Interviewer: What is the target?

Designer: It is the small subunit of exodeoxyribonuclease 7 from Cyanophyceae, possibly just one domain of it. The binder is a nanobody.

Interviewer: Here are the sequences, numbered sequentially rather than by an antibody scheme.

Target: MTKNDVKKNLEDLSFEEQLQRLEEIVEILDDGEAPLDEMLALYEEGMKRSHHCREYLEKAEQKVTLIQNNI

Starting nanobody: EVQLVESGGGLVQPGGSLRLSCAASGRHAGPAAMAWFRQAPGQEREFVAGINWLVGSTLYADSVRGRFTNSRDNSKNTLYLQMNSLRAEDTAVYYCAATLVAYDGGSFGPSDFYYWGQGTLVTVSS

Modelled complex:
Amino acid sequence: MTKNDVKKNLEDLSFEEQLQRLEEIVEILDDGEAPLDEMLALYEEGMKRSHHCREYLEKAEQKVTLIQNNI
Amino acid sequence: EVQLVESGGGLVQPGGSLRLSCAASGRHAGPAAMAWFRQAPGQEREFVAGINWLVGSTLYADSVRGRFTNSRDNSKNTLYLQMNSLRAEDTAVYYCAATLVAYDGGSFGPSDFYYWGQGTLVTVSS
């Protein structure tokens, strides 16, 4: 079994793509019909998507603060 | 949550080709990843080829690299496996598998997939 060096990973998704995926995960979890082990794995993925989105927003807030301070 | 229907298995001579299909359906957006596994008599289910829908990456087992190609239908959640240069050791029941979980690049085991088709038999005569 071989790992490939893929050109695009989930970490390379744009903020909008990450947010869209997170929203999809929430809908699946709200429905509650997936097997328990799959729902746990989806929850874990959702935490990763949420972390990436949060980091993006924190960097954006820092940029806005720098712009305001330099005006 | 996801239902899978495989087709395309059959009897073929060594060196021949077959194309397998797996149609996925369900209540939500389609699977985040799909894969083909195979099981020969007395053997464990082994990974053959997989695709991550979200990033478009594909993975192949070393034993099939260069001979098998995954592809997908633009309209939907249908995964194809084009099998060329078939050998006797490719004889197995081929299973389509799917998950709603998006894994980065390392999904290689049956425990990573939560939905399975009933399988389609491929026999390479020798």

Where is the site?

Designer: It spans the target's N-terminal stretch around K8 and L10 and a helical surface from R21 to E45, where I28, A41 and L42 lie among acidic residues. Every structure and outcome here is computed, and none is measured.

Interviewer: Each candidate is compared with the parent sequence, the best design so far. Is V101I predicted to reduce binding?

Designer: Yes, it is. V101 in CDR3 rests against the target's A41 and L42, while isoleucine meets E38 and A41. Binder L100 also loses target L42, and binder A102 its hydrogen bond to target E45. The extra bulk may displace the loop.

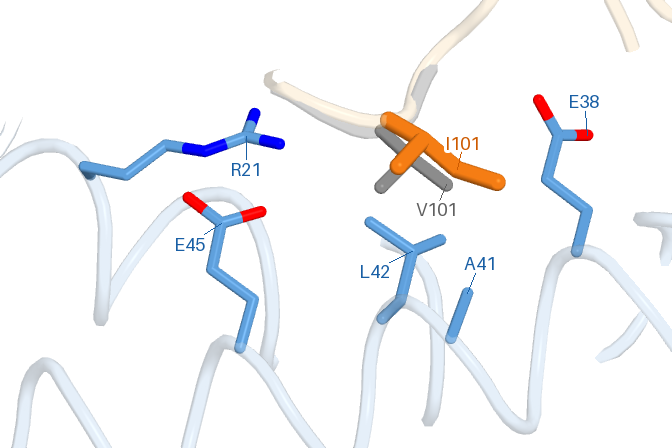
V101I near target A41 and L42, with the old side chain gray, the new one orange and target residues blue. Throughout, dashed lines are the polar contacts of just the one model drawn; the discussion ignores those that don't recur across predictions.

Interviewer: Is Y114H expected to keep, gain or lose binding?

Designer: It is likely to lose a great deal. Y114 in CDR3 lies against target D37 and E38, and histidine yields no reliable pose. Its smaller, more polar ring may cover that surface poorly.

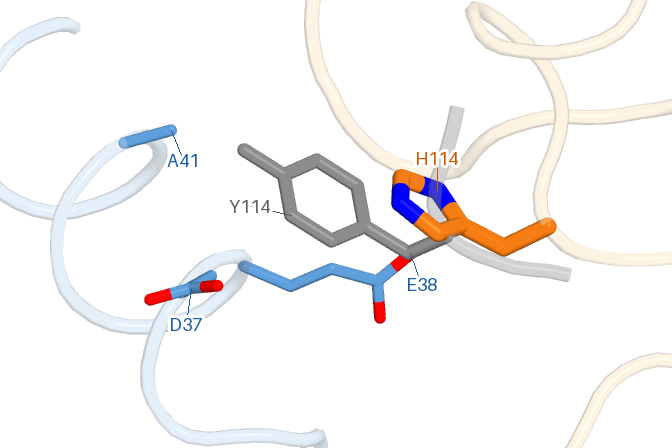
Y114H with target D37, E38 and A41.

Interviewer: Suppose we introduce F108L. What happens to binding?

Designer: Predicted binding stays put. Neither side chain at this CDR3 position makes lasting contact with the target. Binder D104 is no longer close to the like-charged target E11, but without evident benefit.

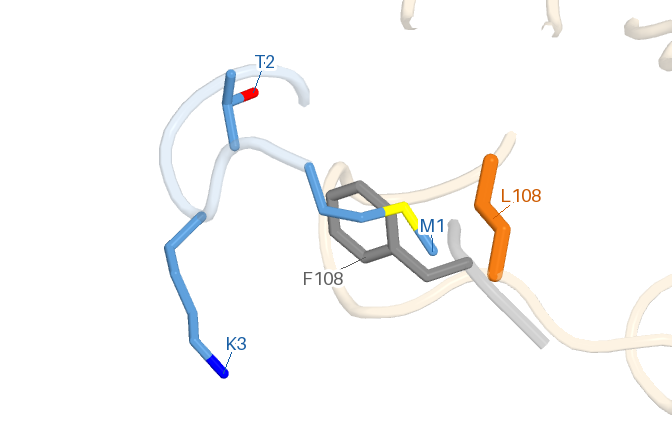
F108L with target M1, T2 and K3.

Interviewer: If A102W were made, would binding suffer?

Designer: Yes, severely, in the prediction. A102 in CDR3 touches target L10 and hydrogen-bonds through its backbone to target E45. Tryptophan gives no convincing complex, presumably because it cannot fit where a methyl group sat.

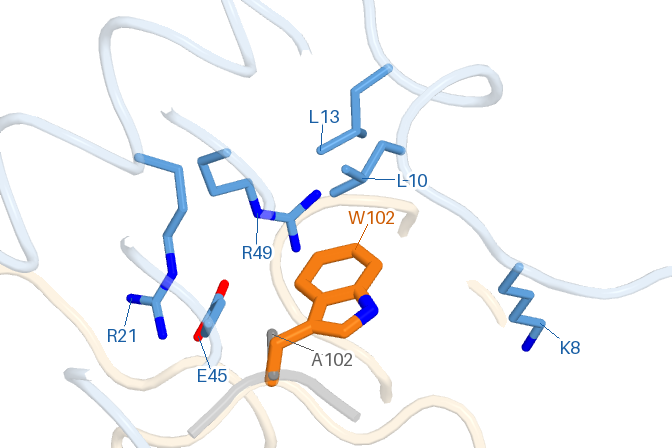
A102W with target L10, R21, E45 and R49.

Interviewer: Does Y115D reduce predicted binding?

Designer: Yes, sharply. Y115 in CDR3 leans on target P35 and E38 and hydrogen-bonds to E38. With aspartate, no dependable pose emerges. It removes the ring and brings negative charge toward a glutamate, and either could be costly.

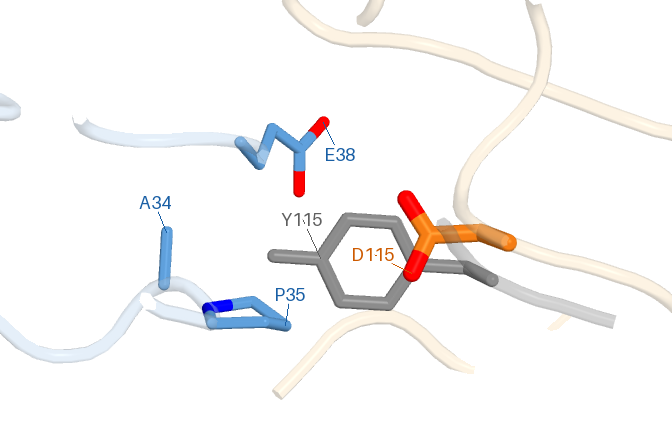
Y115D with target A34, P35 and E38.

Interviewer: Should L100M+V101I+D104G keep, gain or lose binding?

Designer: Expect a large loss. All three lie in CDR3. L100 contacts target I28, E38 and L42, and its backbone bonds to R21 and E38. V101 covers target A41 and L42, and D104 bonds to target L10's backbone. The candidate has no trustworthy pose. V101I was unfavorable alone, but the blame cannot be divided here.

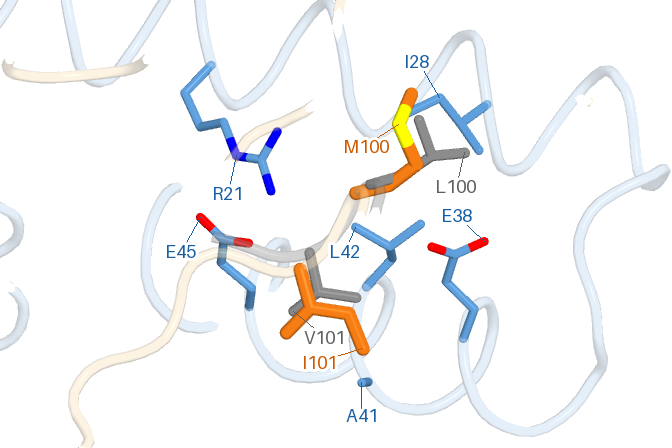
L100M and V101I with target R21, I28, E38, A41 and L42.

Interviewer: What happens to binding with T58I?

Designer: It is predicted to stay about level. This CDR2 position has no persistent target contact as threonine or isoleucine. Binder H28 loses its hydrogen bond to target D31, at no apparent cost.

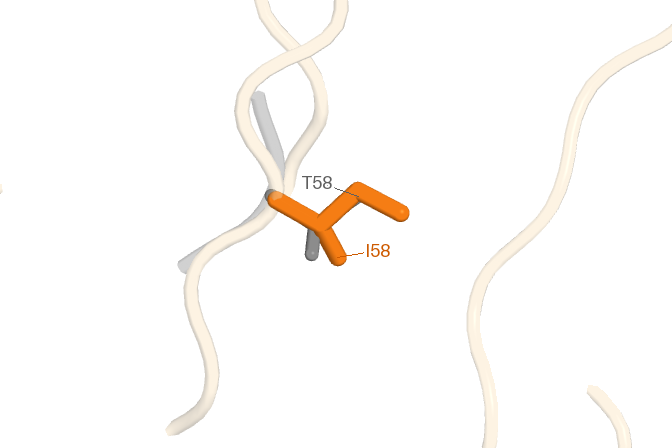
T58I, with no target residue near enough to draw.

Interviewer: Would binding suffer with A29S+V55T+G106E?

Designer: No, it is predicted to improve, and this becomes the parent sequence. In CDR2, V55 touched target K8 and L10. Threonine, similar in shape but carrying a hydroxyl, keeps both and adds a hydrogen bond to K8's backbone and contact with N9. Binder S57 also bonds to that backbone, and binder D104 reaches N9, though binder R27 loses its salt bridge to target E33. S29 in CDR1 and E106 in CDR3 make no stable contacts. V55T is a plausible contributor, but it is not isolated.

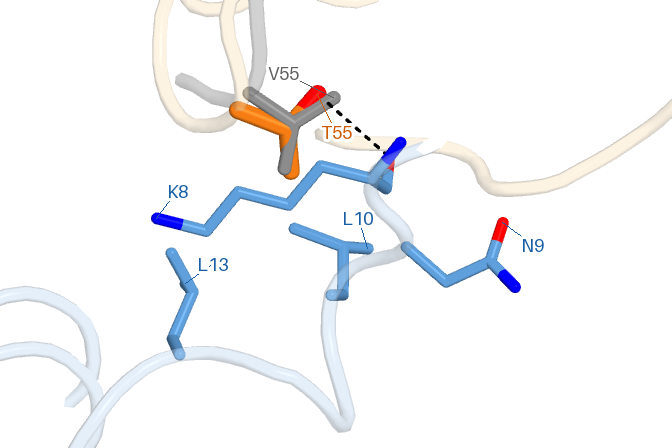
V55T with target K8, N9, L10 and L13.

Interviewer: Does A33L reduce predicted binding?

Designer: No, it increases it, so the mutation is carried forward. Neither alanine nor leucine at this CDR1 position engages the target steadily. However, binder R27 regains its salt bridge to target E33, and binder H28 settles against target I28 and D31. Leucine may help indirectly by supporting the loop.

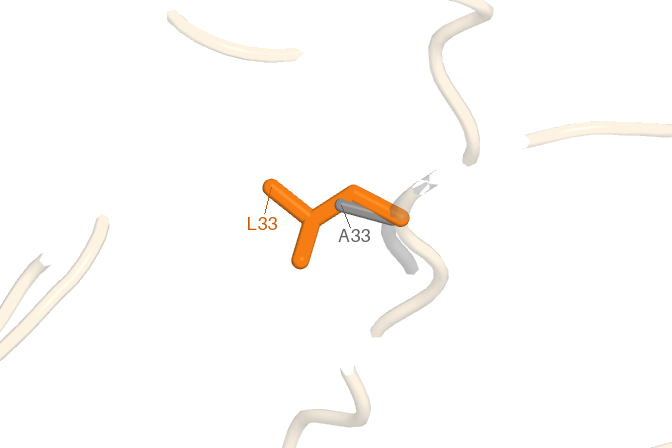
A33L, with no target residue close enough to show.

Interviewer: Is E106L expected to keep, gain or lose binding?

Designer: It is likely to lose binding. E106 in CDR3 only grazes target T2 and K7, and leucine grazes K3. Binder A102 gains a backbone bond to target R49, but the CDR1 contacts just gained disappear. Glutamate may suit the lysine-rich N-terminus, though such faint contacts explain little.

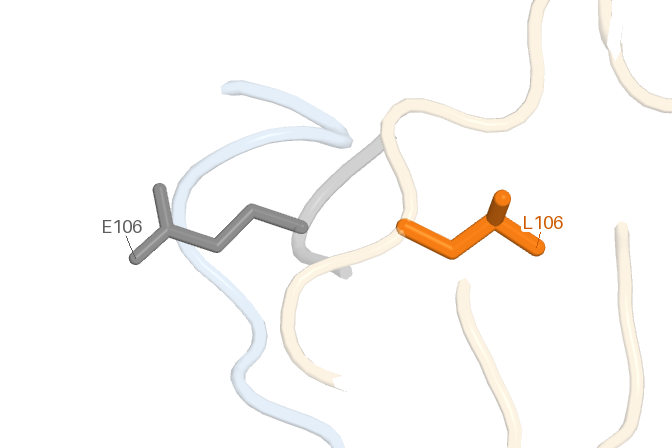
E106L, with the old binder overlaid on the new pose and no target residue near enough to draw.

Interviewer: Suppose we introduce A102Y. What happens?

Designer: Predicted binding drops steeply. Alanine's fit against target L10 and its backbone bond to E45 give way to no credible pose. As with tryptophan, the ring is probably too large.

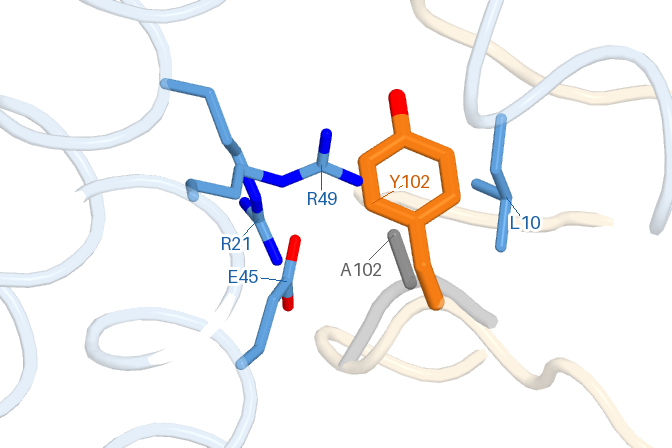
A102Y with target L10, R21, E45 and R49.

Interviewer: If L100P were made, would binding suffer?

Designer: Yes, the modelled loss is large, with no reliable complex. Leucine contacts target I28, E38 and L42 while its backbone bonds to R21 and E38. Proline has less reach, lacks an amide hydrogen and constrains the backbone, so it may distort this central part of CDR3.

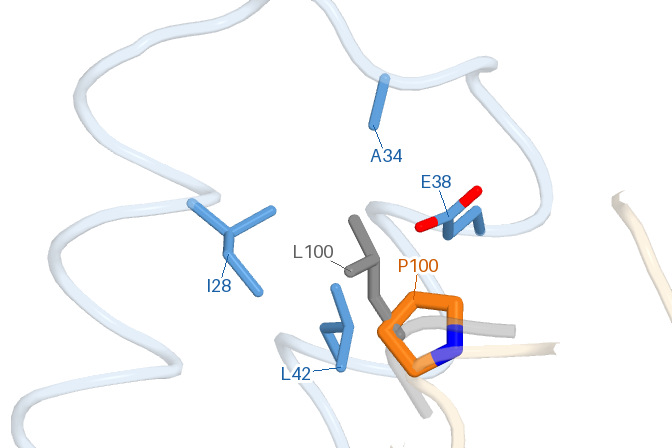
L100P with target I28, A34, E38 and L42.

Interviewer: Does D104G alone reduce predicted binding?

Designer: Yes, greatly. D104 sits against target N9 and L10 and hydrogen-bonds to L10's backbone, whereas glycine merely brushes K8. The pose shifts, gaining contacts with target K3, V6 and K7, but binder H28 leaves target I28 and D31, and binder L54 leaves target L10. The aspartate appears to anchor the arrangement.

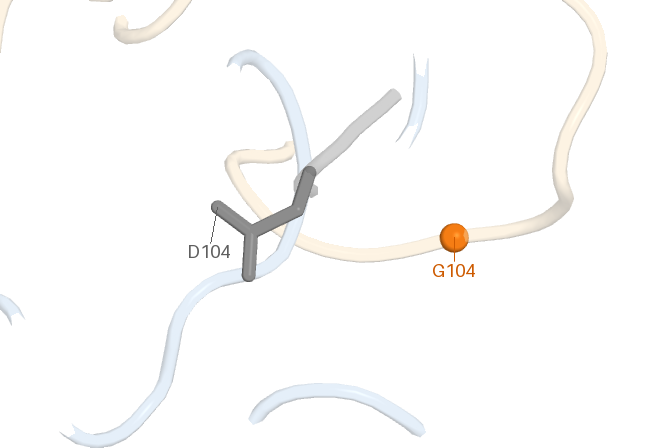
D104G, with the old binder overlaid on the new pose and no target residue near enough to draw.

Interviewer: Should T55D keep, gain or lose binding?

Designer: It is expected to lose heavily. T55 bonds to target K8's backbone and nestles against K8, N9, L10 and L13. Aspartate produces no convincing pose. Valine and threonine are both accommodated, so a charge beside those leucines is a likely problem.

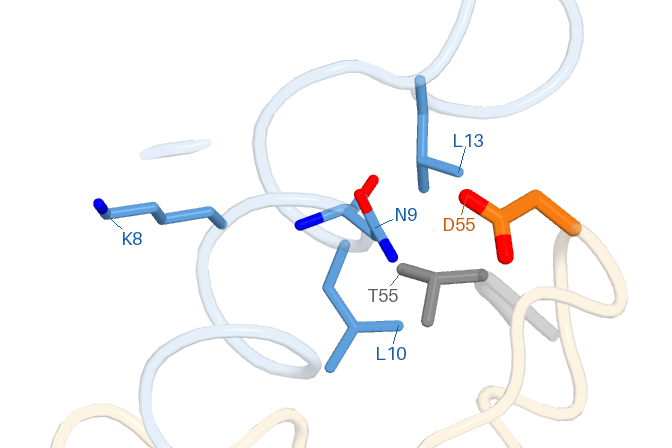
T55D with target K8, N9, L10 and L13.

Interviewer: What happens to binding with L100F?

Designer: It stays about the same in the prediction, so the parent sequence stands. Phenylalanine keeps target I28 and the backbone bond to R21, but gives up E38 and L42. Binder R27 trades salt bridges with target D31 and E33 for one with E38, and takes over target I28 from binder H28. Binder S29 meets target E24. This rearrangement may offset the losses.

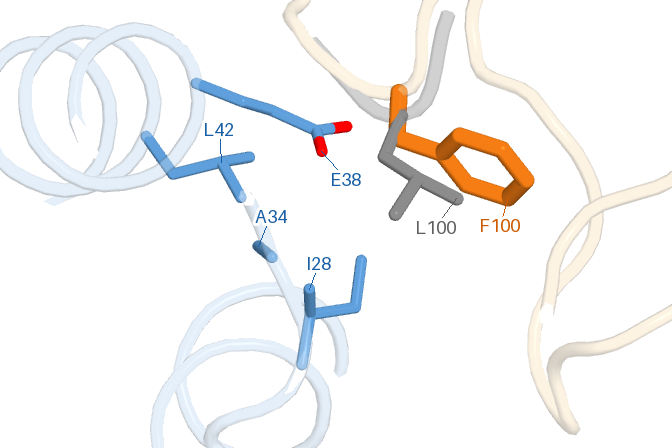
L100F with target I28, A34, E38 and L42.

Interviewer: Would binding suffer with W53R?

Designer: No, predicted binding improves, and this is the new parent sequence. W53 in CDR2 had no consistent target contact, while arginine forms a salt bridge with target E24. That attraction apparently outweighs having the target's positive R21 nearby.

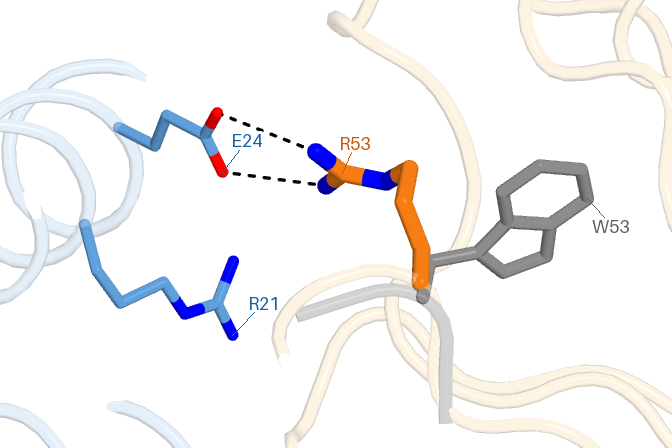
W53R with target R21 and E24.

Interviewer: Does R53K+T58K+V101T reduce predicted binding?

Designer: Yes, it does. K53 keeps the salt bridge to target E24, K58 only skims target D5, much as threonine did, and T101 still contacts target A41 and L42. The contacts do not explain the loss. A hydroxyl on that nonpolar patch could be unfavorable, but no mutation is isolated.

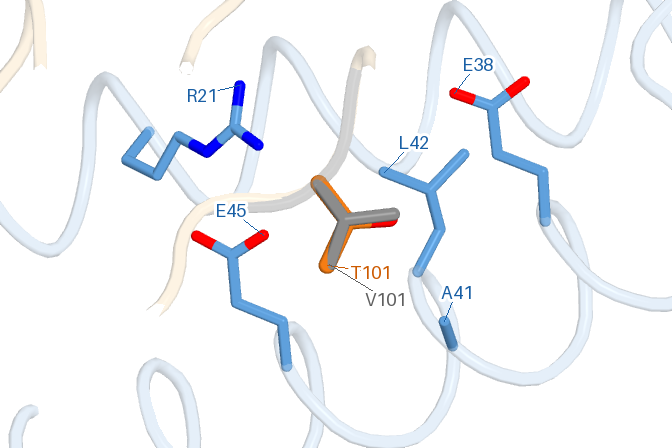
V101T with target E38, A41, L42 and E45.

Interviewer: Is S29F+T55I+V101A expected to keep, gain or lose binding?

Designer: It is likely to lose binding. F29 lies against target E24 and E27, where serine hardly reached E24. I55 adds target L13 to threonine's contacts, and A101 retains target A41 and L42, with binder Y103 joining at A41. But binder H28 loses target I28, binder S57 its bond to target K8's backbone, and framework R65 its salt bridge to target D5. The added packing seems not to compensate, though no single mutation can be blamed.

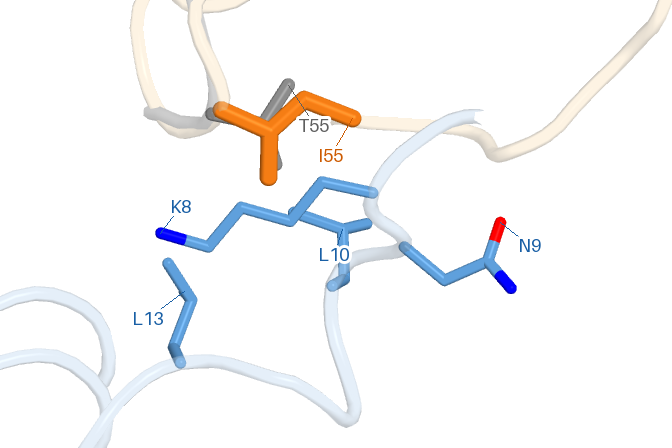
T55I with target K8, N9, L10 and L13.

Interviewer: Suppose we introduce H28Y+L59I+A102K. What happens?

Designer: Predicted binding falls drastically, leaving no dependable pose. H28 in CDR1 touched target I28 and hydrogen-bonded to D31, L59 in CDR2 just brushed target D5, and A102 sat against target L10. Lysine at 102 fits the pattern of larger residues faring poorly there, but the other mutations may contribute.

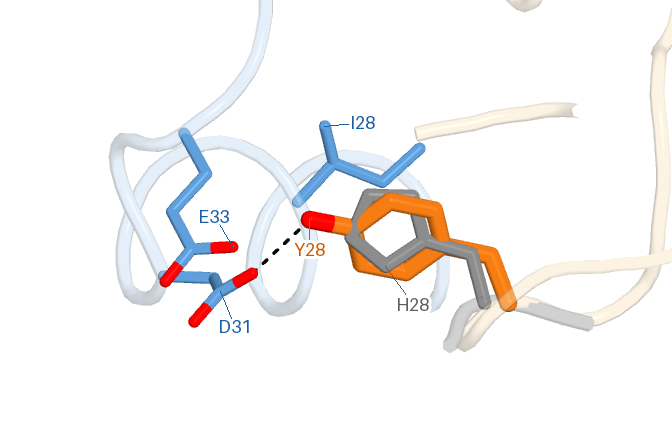
H28Y with target I28, D31 and E33.

Interviewer: Which design is best overall?

Designer: The one carrying A29S+A33L+W53R+V55T+G106E. Its predicted binding is far better than the starting nanobody's, with moderate confidence in the modelled interface.

Final sequence: EVQLVESGGGLVQPGGSLRLSCAASGRHSGPALMAWFRQAPGQEREFVAGINRLTGSTLYADSVRGRFTNSRDNSKNTLYLQMNSLRAEDTAVYYCAATLVAYDGESFGPSDFYYWGQGTLVTVSS

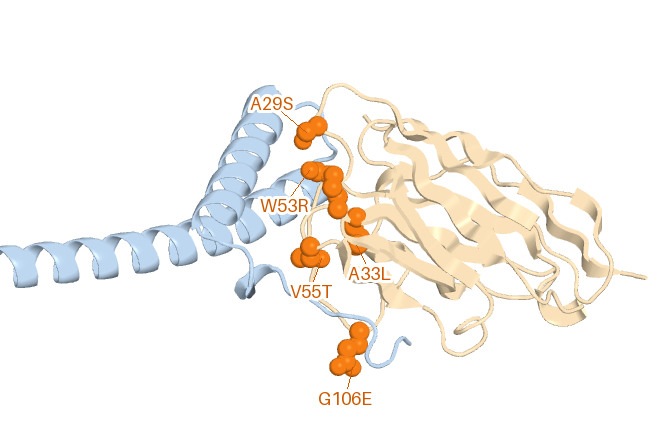
The final complex, with the target pale blue, the binder pale orange and side chains that differ from the start as orange spheres.

Interviewer: What does this target want from a binder?

Designer: The predictions favor a closely fitted CDR3. That means leucine or phenylalanine at 100 against target I28, valine at 101 on target A41 and L42, alanine at 102, and aspartate at 104 bonding to target L10's backbone. Tyrosines at 114 and 115 cover the area around target E38.

In CDR2, they favor an uncharged residue such as threonine at 55 beside target K8 to L10, and arginine at 53 facing target E24. Leucine at 33 seems to support CDR1's contacts, and glutamate is preferred to leucine at 106.

They argue against proline at 100, extra bulk at 101 or 102, glycine at 104, histidine at 114, and aspartate at 55 or 115.